The starting design was a 67-residue minibinder that laid two helices against a nucleotidyltransferase from Cyanophyceae. Nothing was tested at the bench: all structures and effects on binding are a model's predictions.

Target sequence: MRDYTERLKDIQEAITDIEKYAVRGEKAFFENELIQVWIIHHLQIIGEASSTIPESFTRLHSEIPWQDMKDFRNLVVHEYFRVNLDTVWSITQEEIPDLKQKINQILL

Starting binder sequence: QEEEEEEEEEEDEEELMEFLAEEIPEMARRLKSAAKSGSMSPEEFISQAFFLLRLRRLLEEAERRLQ

The predicted pose of the binder on its target:
């Protein structure tokens, strides 16, 4: 099994976990700190997995925002206090569905 | 119907609490290991330590709500 396949599966699983509580809606996200930390944690997992995928693979799939995912993980790791909840929610609604589709296509 | 919504919310909270109960010790172990080895920058350590403290507070608050 190629090294990147397990990382792509890690991303796929984290997306599923994000969706589980993102589907509760915008109000639930902003009012429930448990959902907030759940989603932030799984976004961090996505960024960590992205950082370990070889460049030989990521160059072939420039449609996926590898650097943005790494950057978000770095924000959480180094500057947790600056994590903006509006940005987190926007990522779950605007970026995650597109990423899900692209990851699923690769893992066919 | 009101009882069903309360039960669903309690199940969600229990799952999220189980997540925290599992993640908190793992995160604490990673921080302890990094402190011994010096493998983590001070900035990263401080950021993650505050995140860990938030997770602990949230778990304690959630436990009070369910008990």
């Amino acid at each position: 099994m190629r090294d990147y396949t397990e990382r792509l599966k890690d991303i796929q699983e984290a997306i599923t976990d994000i969706e589980k509580y993102a589907v509760r809606g915008e109000k639930a996200f902003f009012e429930n700190e448990l959902i907030q930390v759940w989603i932030i944690h799984h976004l961090q997992i996505i960024g960590e997995a992205s950082s370990t995928i070889p460049e030989s693979f990521t160059r072939l799939h420039s449609e996926i925002p590898w650097q943005d995912m790494k950057d978000f993980r770095n924000l959480v790791v180094h500057e947790y206090f600056r994590v903006n909840l509006d940005t987190v929610w926007s990522i779950t609604q605007e970026e995650i569905p597109d990423l899900k589709q692209k990851i699923n296509q690769i893992l066919l | 119907q009101e009882e069903e919504e309360e039960e669903e919310e309690e199940e969600d909270e229990e799952e999220l609490m189980e997540f925290l109960a599992e993640e908190i010790p793992e995160m604490a172990r990673r921080l302890k290991s990094a402190a011994k080895s010096g493998s983590m920058s001070p900035e990263e350590f401080i950021s993650q330590a505050f995140f860990l403290l938030r997770l602990r507070r949230l778990l304690e608050e959630a436990e009070r709500r369910l008990q």

The binder's first helix rested L16 and F19 on a patch formed by target Y21, L34, W38 and H41, while its D12 and E15 paired with target R24 and K20. The second helix ran from the target's V76 to Y80 stretch, where binder S47 and Q48 hydrogen-bonded to the backbone, across target V37 to E33. Each variant was built on the current lead, the best design up to that point.

## Variant 1: positions 12 and 20

D12->W replaced an aspartate that lay against target Y21 and paired with R24, and L20->Y replaced a leucine that grazed target L34 and V37. The variant came out far behind the starting design in the prediction and had no reliable placement. The loss of the charge pair or crowding by either ring may have been responsible.

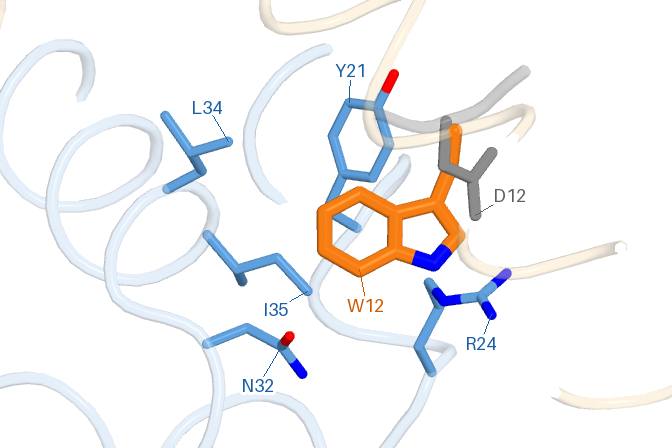
D12->W near target Y21 and R24, with the old side chain gray, the new one orange and target residues blue. Throughout, dashed lines are the polar contacts of just the one model drawn; the text goes by what most predictions agree on, which may be fewer bonds.

## Variant 2: positions 47 and 51

S47->A removed a hydroxyl from a residue that bonded to the backbone of target V76, V77 and Y80, while F51->I removed a ring resting on target V37 and Y80. The prediction put this pair far behind, with no dependable pose. Either the hydrogen bonds or the aromatic packing could have been the critical loss.

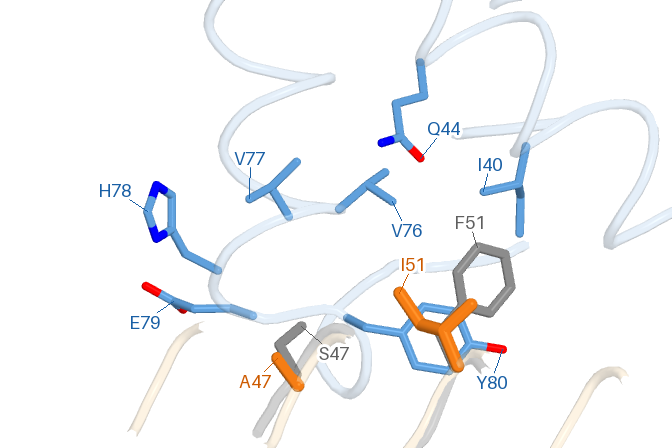
S47->A and F51->I, overlaid on the earlier pose, beside target V76 through Y80.

## Variant 3: positions 47 and 57

S47->W altered the same backbone-bonding serine, and R57->V replaced the salt-bridge partner of target E33. This variant also fell far behind. The model could not place it with confidence, perhaps because tryptophan is too large to sit so near the target's backbone, though the missing arginine may have contributed.

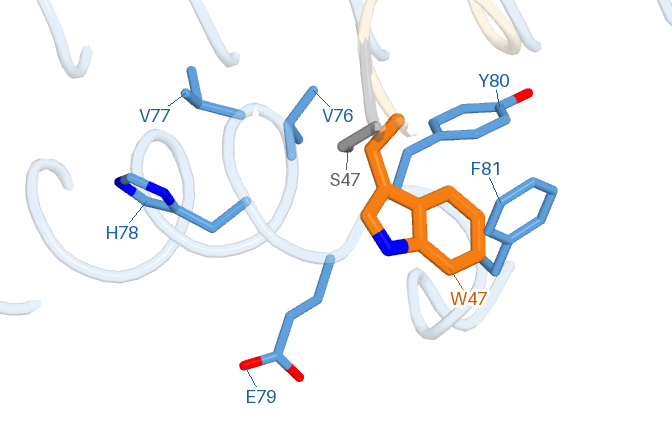
S47->W, overlaid on the earlier pose, beside target V76 through F81.

## Variant 4: positions 16 and 65

L16->V shortened a leucine nestled among target Y21, L34 and W38, and R65->Y replaced an arginine that only brushed target L34. Together they came out far behind, and no trustworthy pose emerged. Position 16 is the likelier cause, since valine may not reach across that hydrophobic patch, but neither change was tried alone.

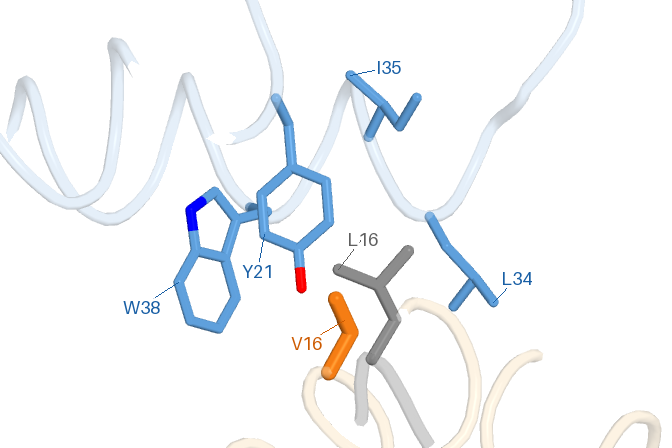
L16->V among target Y21, L34, I35 and W38.

## Variant 5: position 48

Q48->W replaced a glutamine that hydrogen-bonded to the backbone of target V76. The variant came out behind in the prediction. The tryptophan settled against target Y80 and F81, but this aromatic contact apparently did not repay the lost hydrogen bond.

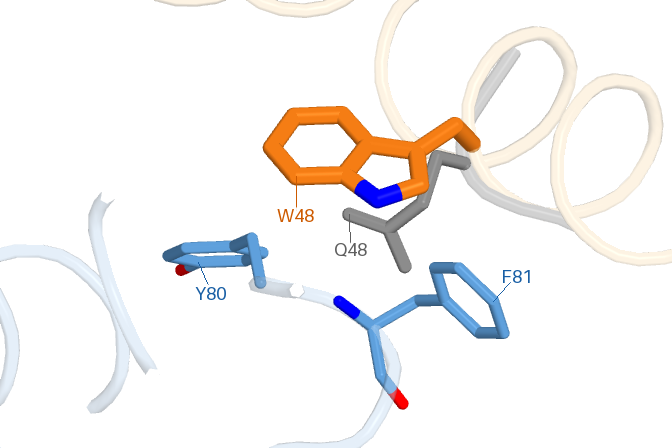
Q48->W beside target Y80 and F81, with the old binder overlaid on the new pose.

## Variant 6: positions 12 and 44

D12->V removed the acid beside target Y21 and R24, and E44->S shortened a residue lying on target V77 and H78. The result trailed the current lead by a wide margin. V12 touched target R24 without a charge to pair with it, and S44 hydrogen-bonded to target E48 and R73. The binder shifted, gaining some packing through L16 and F19 but losing E15's hold on target K20 and Y21, probably a poor exchange.

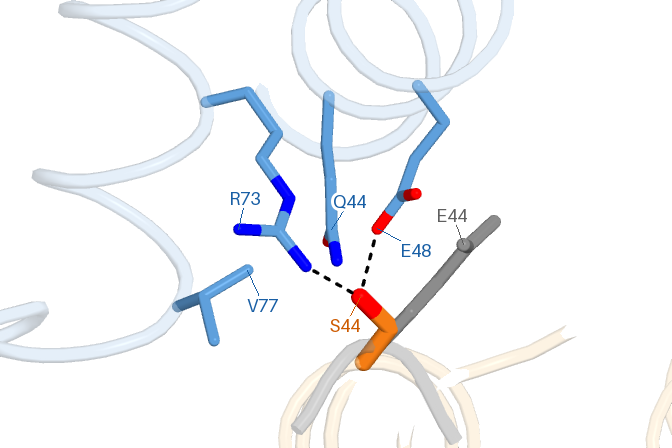
E44->S near target E48, R73 and V77, with the old binder overlaid on the new pose.

## Variant 7: positions 12 and 43

D12->W again replaced the partner of target R24, now alongside E43->K, which reversed a negative charge close to target E79. The variant came out far behind and lacked a reliable pose. Lysine should ease that repulsion, so suspicion falls on the tryptophan shared with variant 1, although it was never isolated.

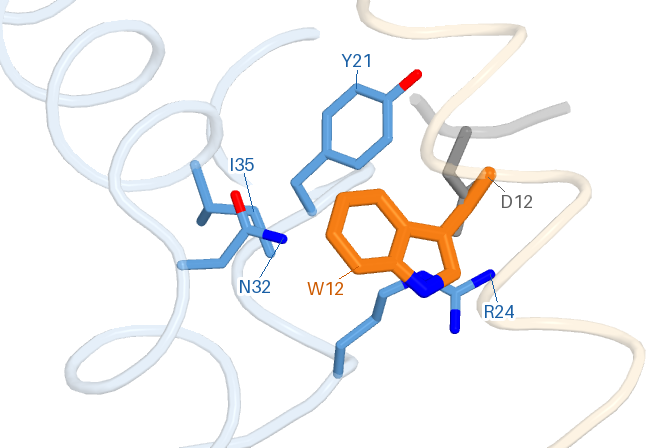
D12->W near target Y21, R24, N32 and I35.

## Variant 8: positions 51 and 58

F51->Y added a hydroxyl to the ring on target V37 and Y80, and L58->I reshaped a side chain on target E33 and V37. This variant came out ahead in the prediction and became the current lead. Y51 stayed on target Y80, and I58 lay against target E33 and L34. Elsewhere, binder L16 reached target I35, and binder E44 and S47 gained hydrogen bonds to target H78. The pair may have seated the helices more snugly.

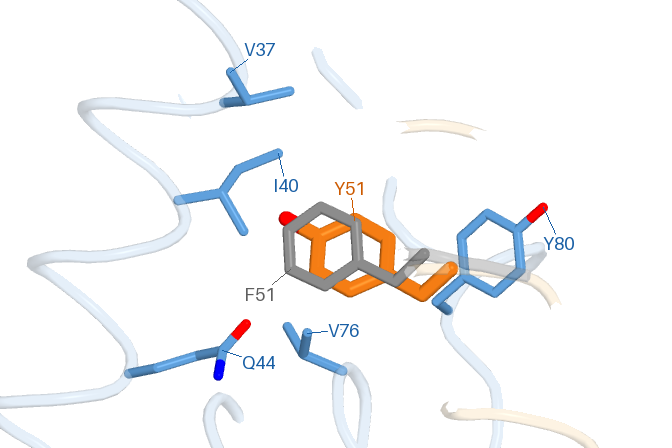
F51->Y among target V37, V76 and Y80.

## Variant 9: positions 51 and 58

Y51->V took the ring away from target Y80, and I58->N put an amide in place of the hydrocarbon on target E33 and L34. The variant landed far behind the current lead, with no confident placement. As in variant 2, losing the ring may have mattered, as may the added polarity at 58.

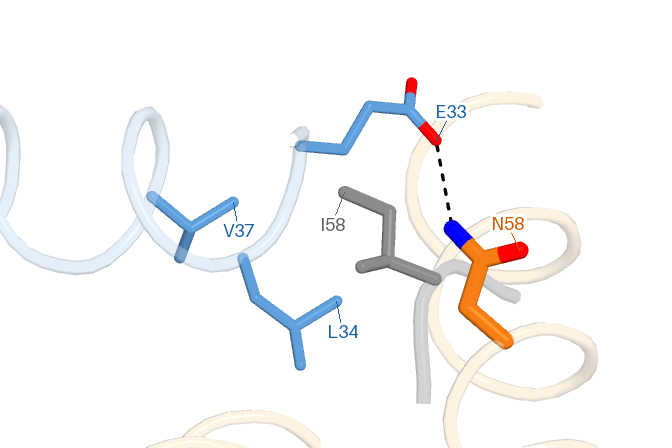
I58->N beside target E33, L34 and V37.

## Variant 10: position 19

F19->H changed the ring that lay against target W38 and H41. This alone left the design far behind in the prediction, without a dependable pose. Histidine is smaller and more polar than phenylalanine, which suggests that this patch needs a hydrophobic ring.

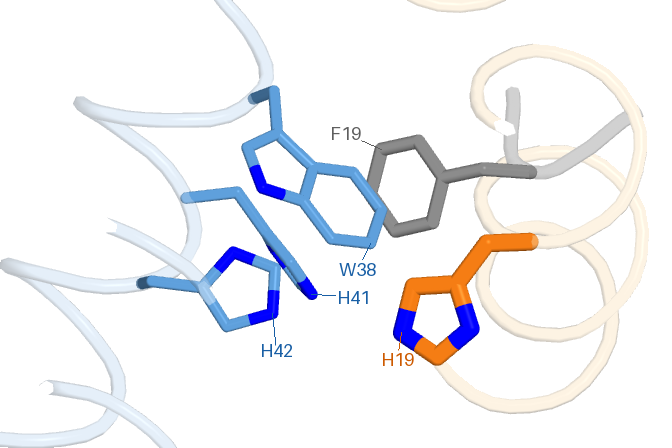
F19->H beside target W38, H41 and H42.

## Variant 11: positions 58 and 61

I58->L restored leucine at the contact with target E33 and L34, and E61->D shortened an acid close to the like-charged target E33. The variant came out about level and was not kept. L58 held the same partners, while D61 made no lasting contact. Binder Y51 gained target V76, but binder M17 and E44 lost target L34 and H78, respectively, so small effects may have cancelled.

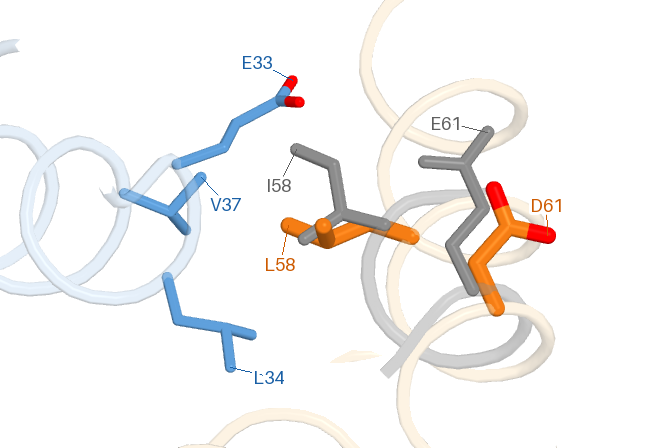
I58->L and E61->D near target E33, L34 and V37.

## Variant 12: positions 12 and 47

D12->S replaced the acid on target Y21 and R24, and S47->G removed a side chain then bonding to the backbone of target V77 and H78. The prediction placed the variant behind. S12 still hydrogen-bonded to target R24, but G47 only skimmed target Y80. Binder E8 also lost its salt bridge to target R24, and binder Q48 its bond to target V76. Both polar anchors seem to have loosened.

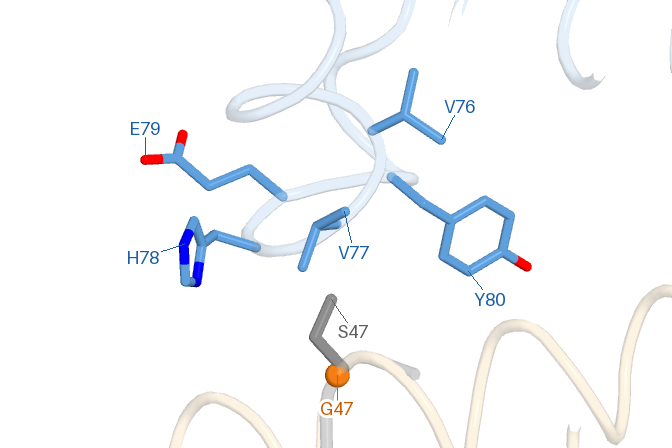
S47->G beside target V76 through Y80.

## Variant 13: positions 12 and 58

D12->Y replaced the partner of target Y21 and R24, and I58->Y enlarged the residue on target E33 and L34. This combination finished far behind and could not be placed reliably. It fits the earlier results with an aromatic residue at 12, though bulk at 58 could also have interfered.

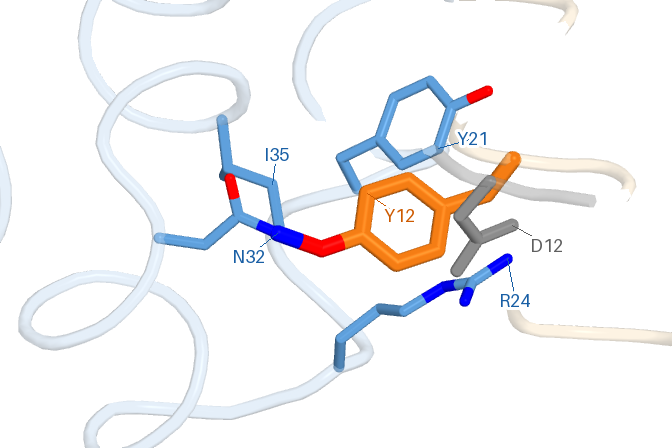
D12->Y near target Y21, R24, N32 and I35.

## Variant 14: positions 12 and 54

D12->E lengthened the acid on target Y21 and R24, while R54->H replaced an arginine that paired with target E33 and lay on Y80. The outcome was roughly a tie, and the current lead stayed. E12 preserved the aspartate's contacts, and H54 kept target Y80 without the salt bridge. The charge at 12 therefore seemed more important than the charge at 54.

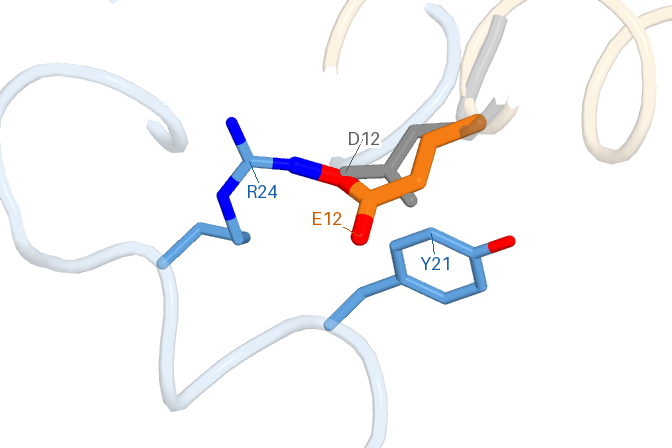
D12->E beside target Y21 and R24.

## Variant 15: position 20

L20->M altered a leucine in only glancing contact with target L34 and V37. The variant came out far behind in the prediction. Yet methionine packed against target L34, and binder S47 gained a bond to the backbone of target Y80. The contacts do not explain this result.

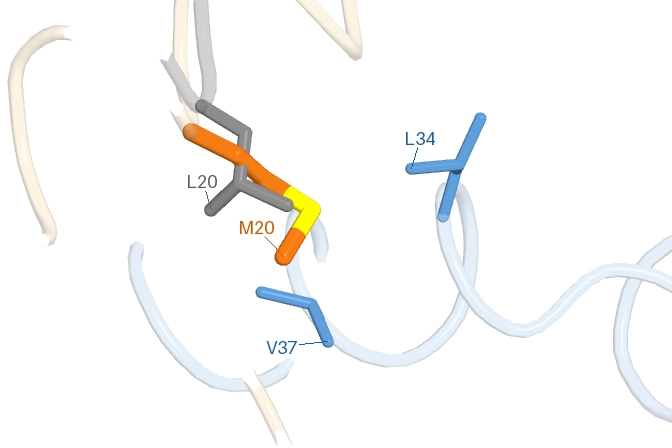
L20->M beside target L34 and V37.

## Variant 16: position 55

L55->I moved the branch point of a side chain resting on target V37. The variant came out ahead and was carried forward as the current lead. I55 still met target V37, while binder L20 gained target L34, binder E44 reached target V77, and binder S47 bonded to the backbone of target E79. Hydrogen bonds to target H78 were lost, as was binder E23's packing against target H41. A subtle repacking of the helices is a plausible explanation.

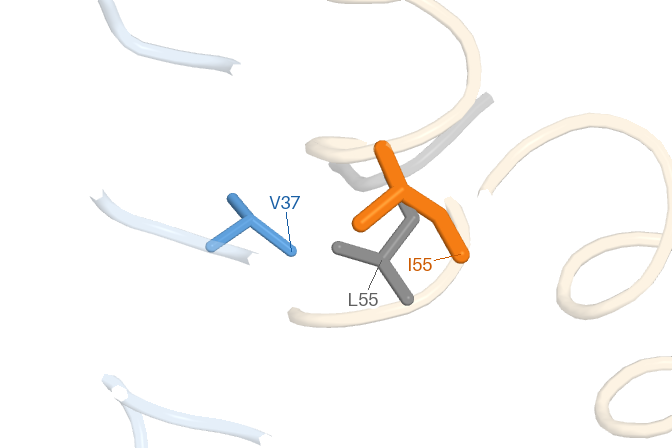
L55->I beside target V37.

## Variant 17: positions 23 and 54

E23->L and R54->D replaced residues that by then scarcely reached target H41 and Y80, respectively. The prediction put the pair ahead, making it the current lead. L23 remained at the fringe of target H41, whereas D54 packed against target Y80 and hydrogen-bonded to it. Binder L20 gained target V37, and binder Y51 gained target V76. A carboxylate suits a tyrosine hydroxyl, and leucine favors helices, so either change may have helped.

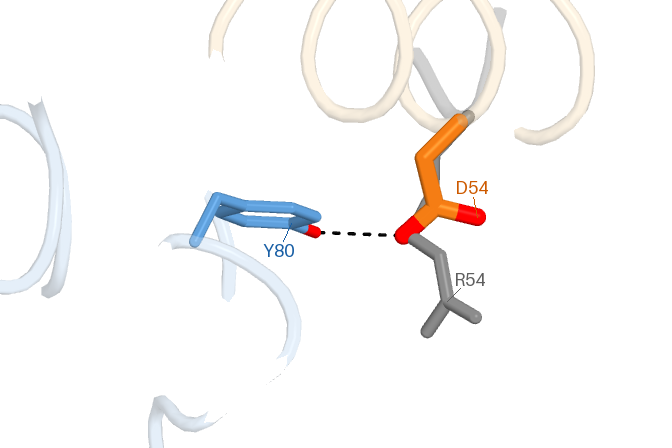
R54->D beside target Y80.

## Variant 18: positions 13 and 47

E13->Q neutralized a residue that brushed target L34, and S47->N enlarged the serine bonded to the backbone of target V76, V77, E79 and Y80. The variant came out about even and was not adopted. Q13 stayed peripheral, while N47 kept those bonds except the one to target E79 and packed more broadly along that stretch. A small amide apparently could stand in for the hydroxyl.

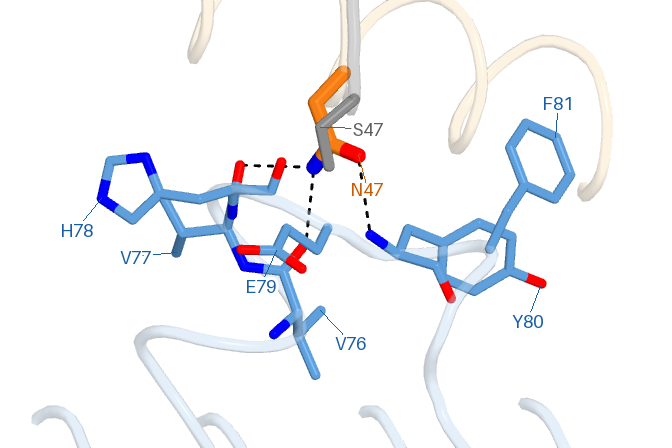
S47->N beside target V76 through F81.

## The final design and the target's preferences

The best design overall was variant 17, which carried E23->L, F51->Y, R54->D, L55->I and L58->I. It came out far ahead of the starting design, with a confidently predicted interface.

Final binder sequence: QEEEEEEEEEEDEEELMEFLAELIPEMARRLKSAAKSGSMSPEEFISQAFYLLDIRRILEEAERRLQ

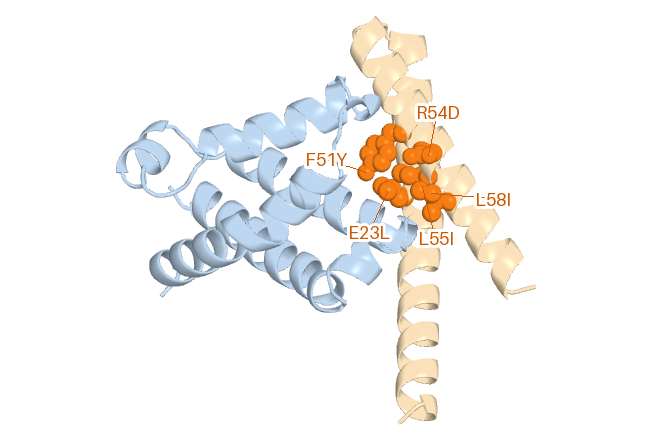
The final complex, with the target pale blue, the binder pale orange and side chains that differ from the start as orange spheres.

The predictions favor a hydrophobic center held between two polar anchors. In the center, they favor binder leucines at 16 and 20, phenylalanine at 19, isoleucine at 55, and isoleucine or leucine at 58, covering the surface around target L34, V37 and W38. Shape matters here, since even conservative changes moved the outcome in both directions.

At one edge, the predictions favor an acid at binder position 12, flanked by E8 and E15, facing target R24 and K20. At the other, they favor serine or asparagine at 47 and glutamine at 48 for hydrogen bonds to the target's backbone, with binder Y51 and D54 against target Y80.

They argue against histidine at 19, methionine at 20 and tryptophan at 48, each of which fell behind on its own. Less certainly, because these changes came in pairs, they also argue against removing the charge at 12, shortening 16, replacing the small polar side chain at 47 with a nonpolar or bulky one, losing the ring at 51, and placing a polar or aromatic residue at 58.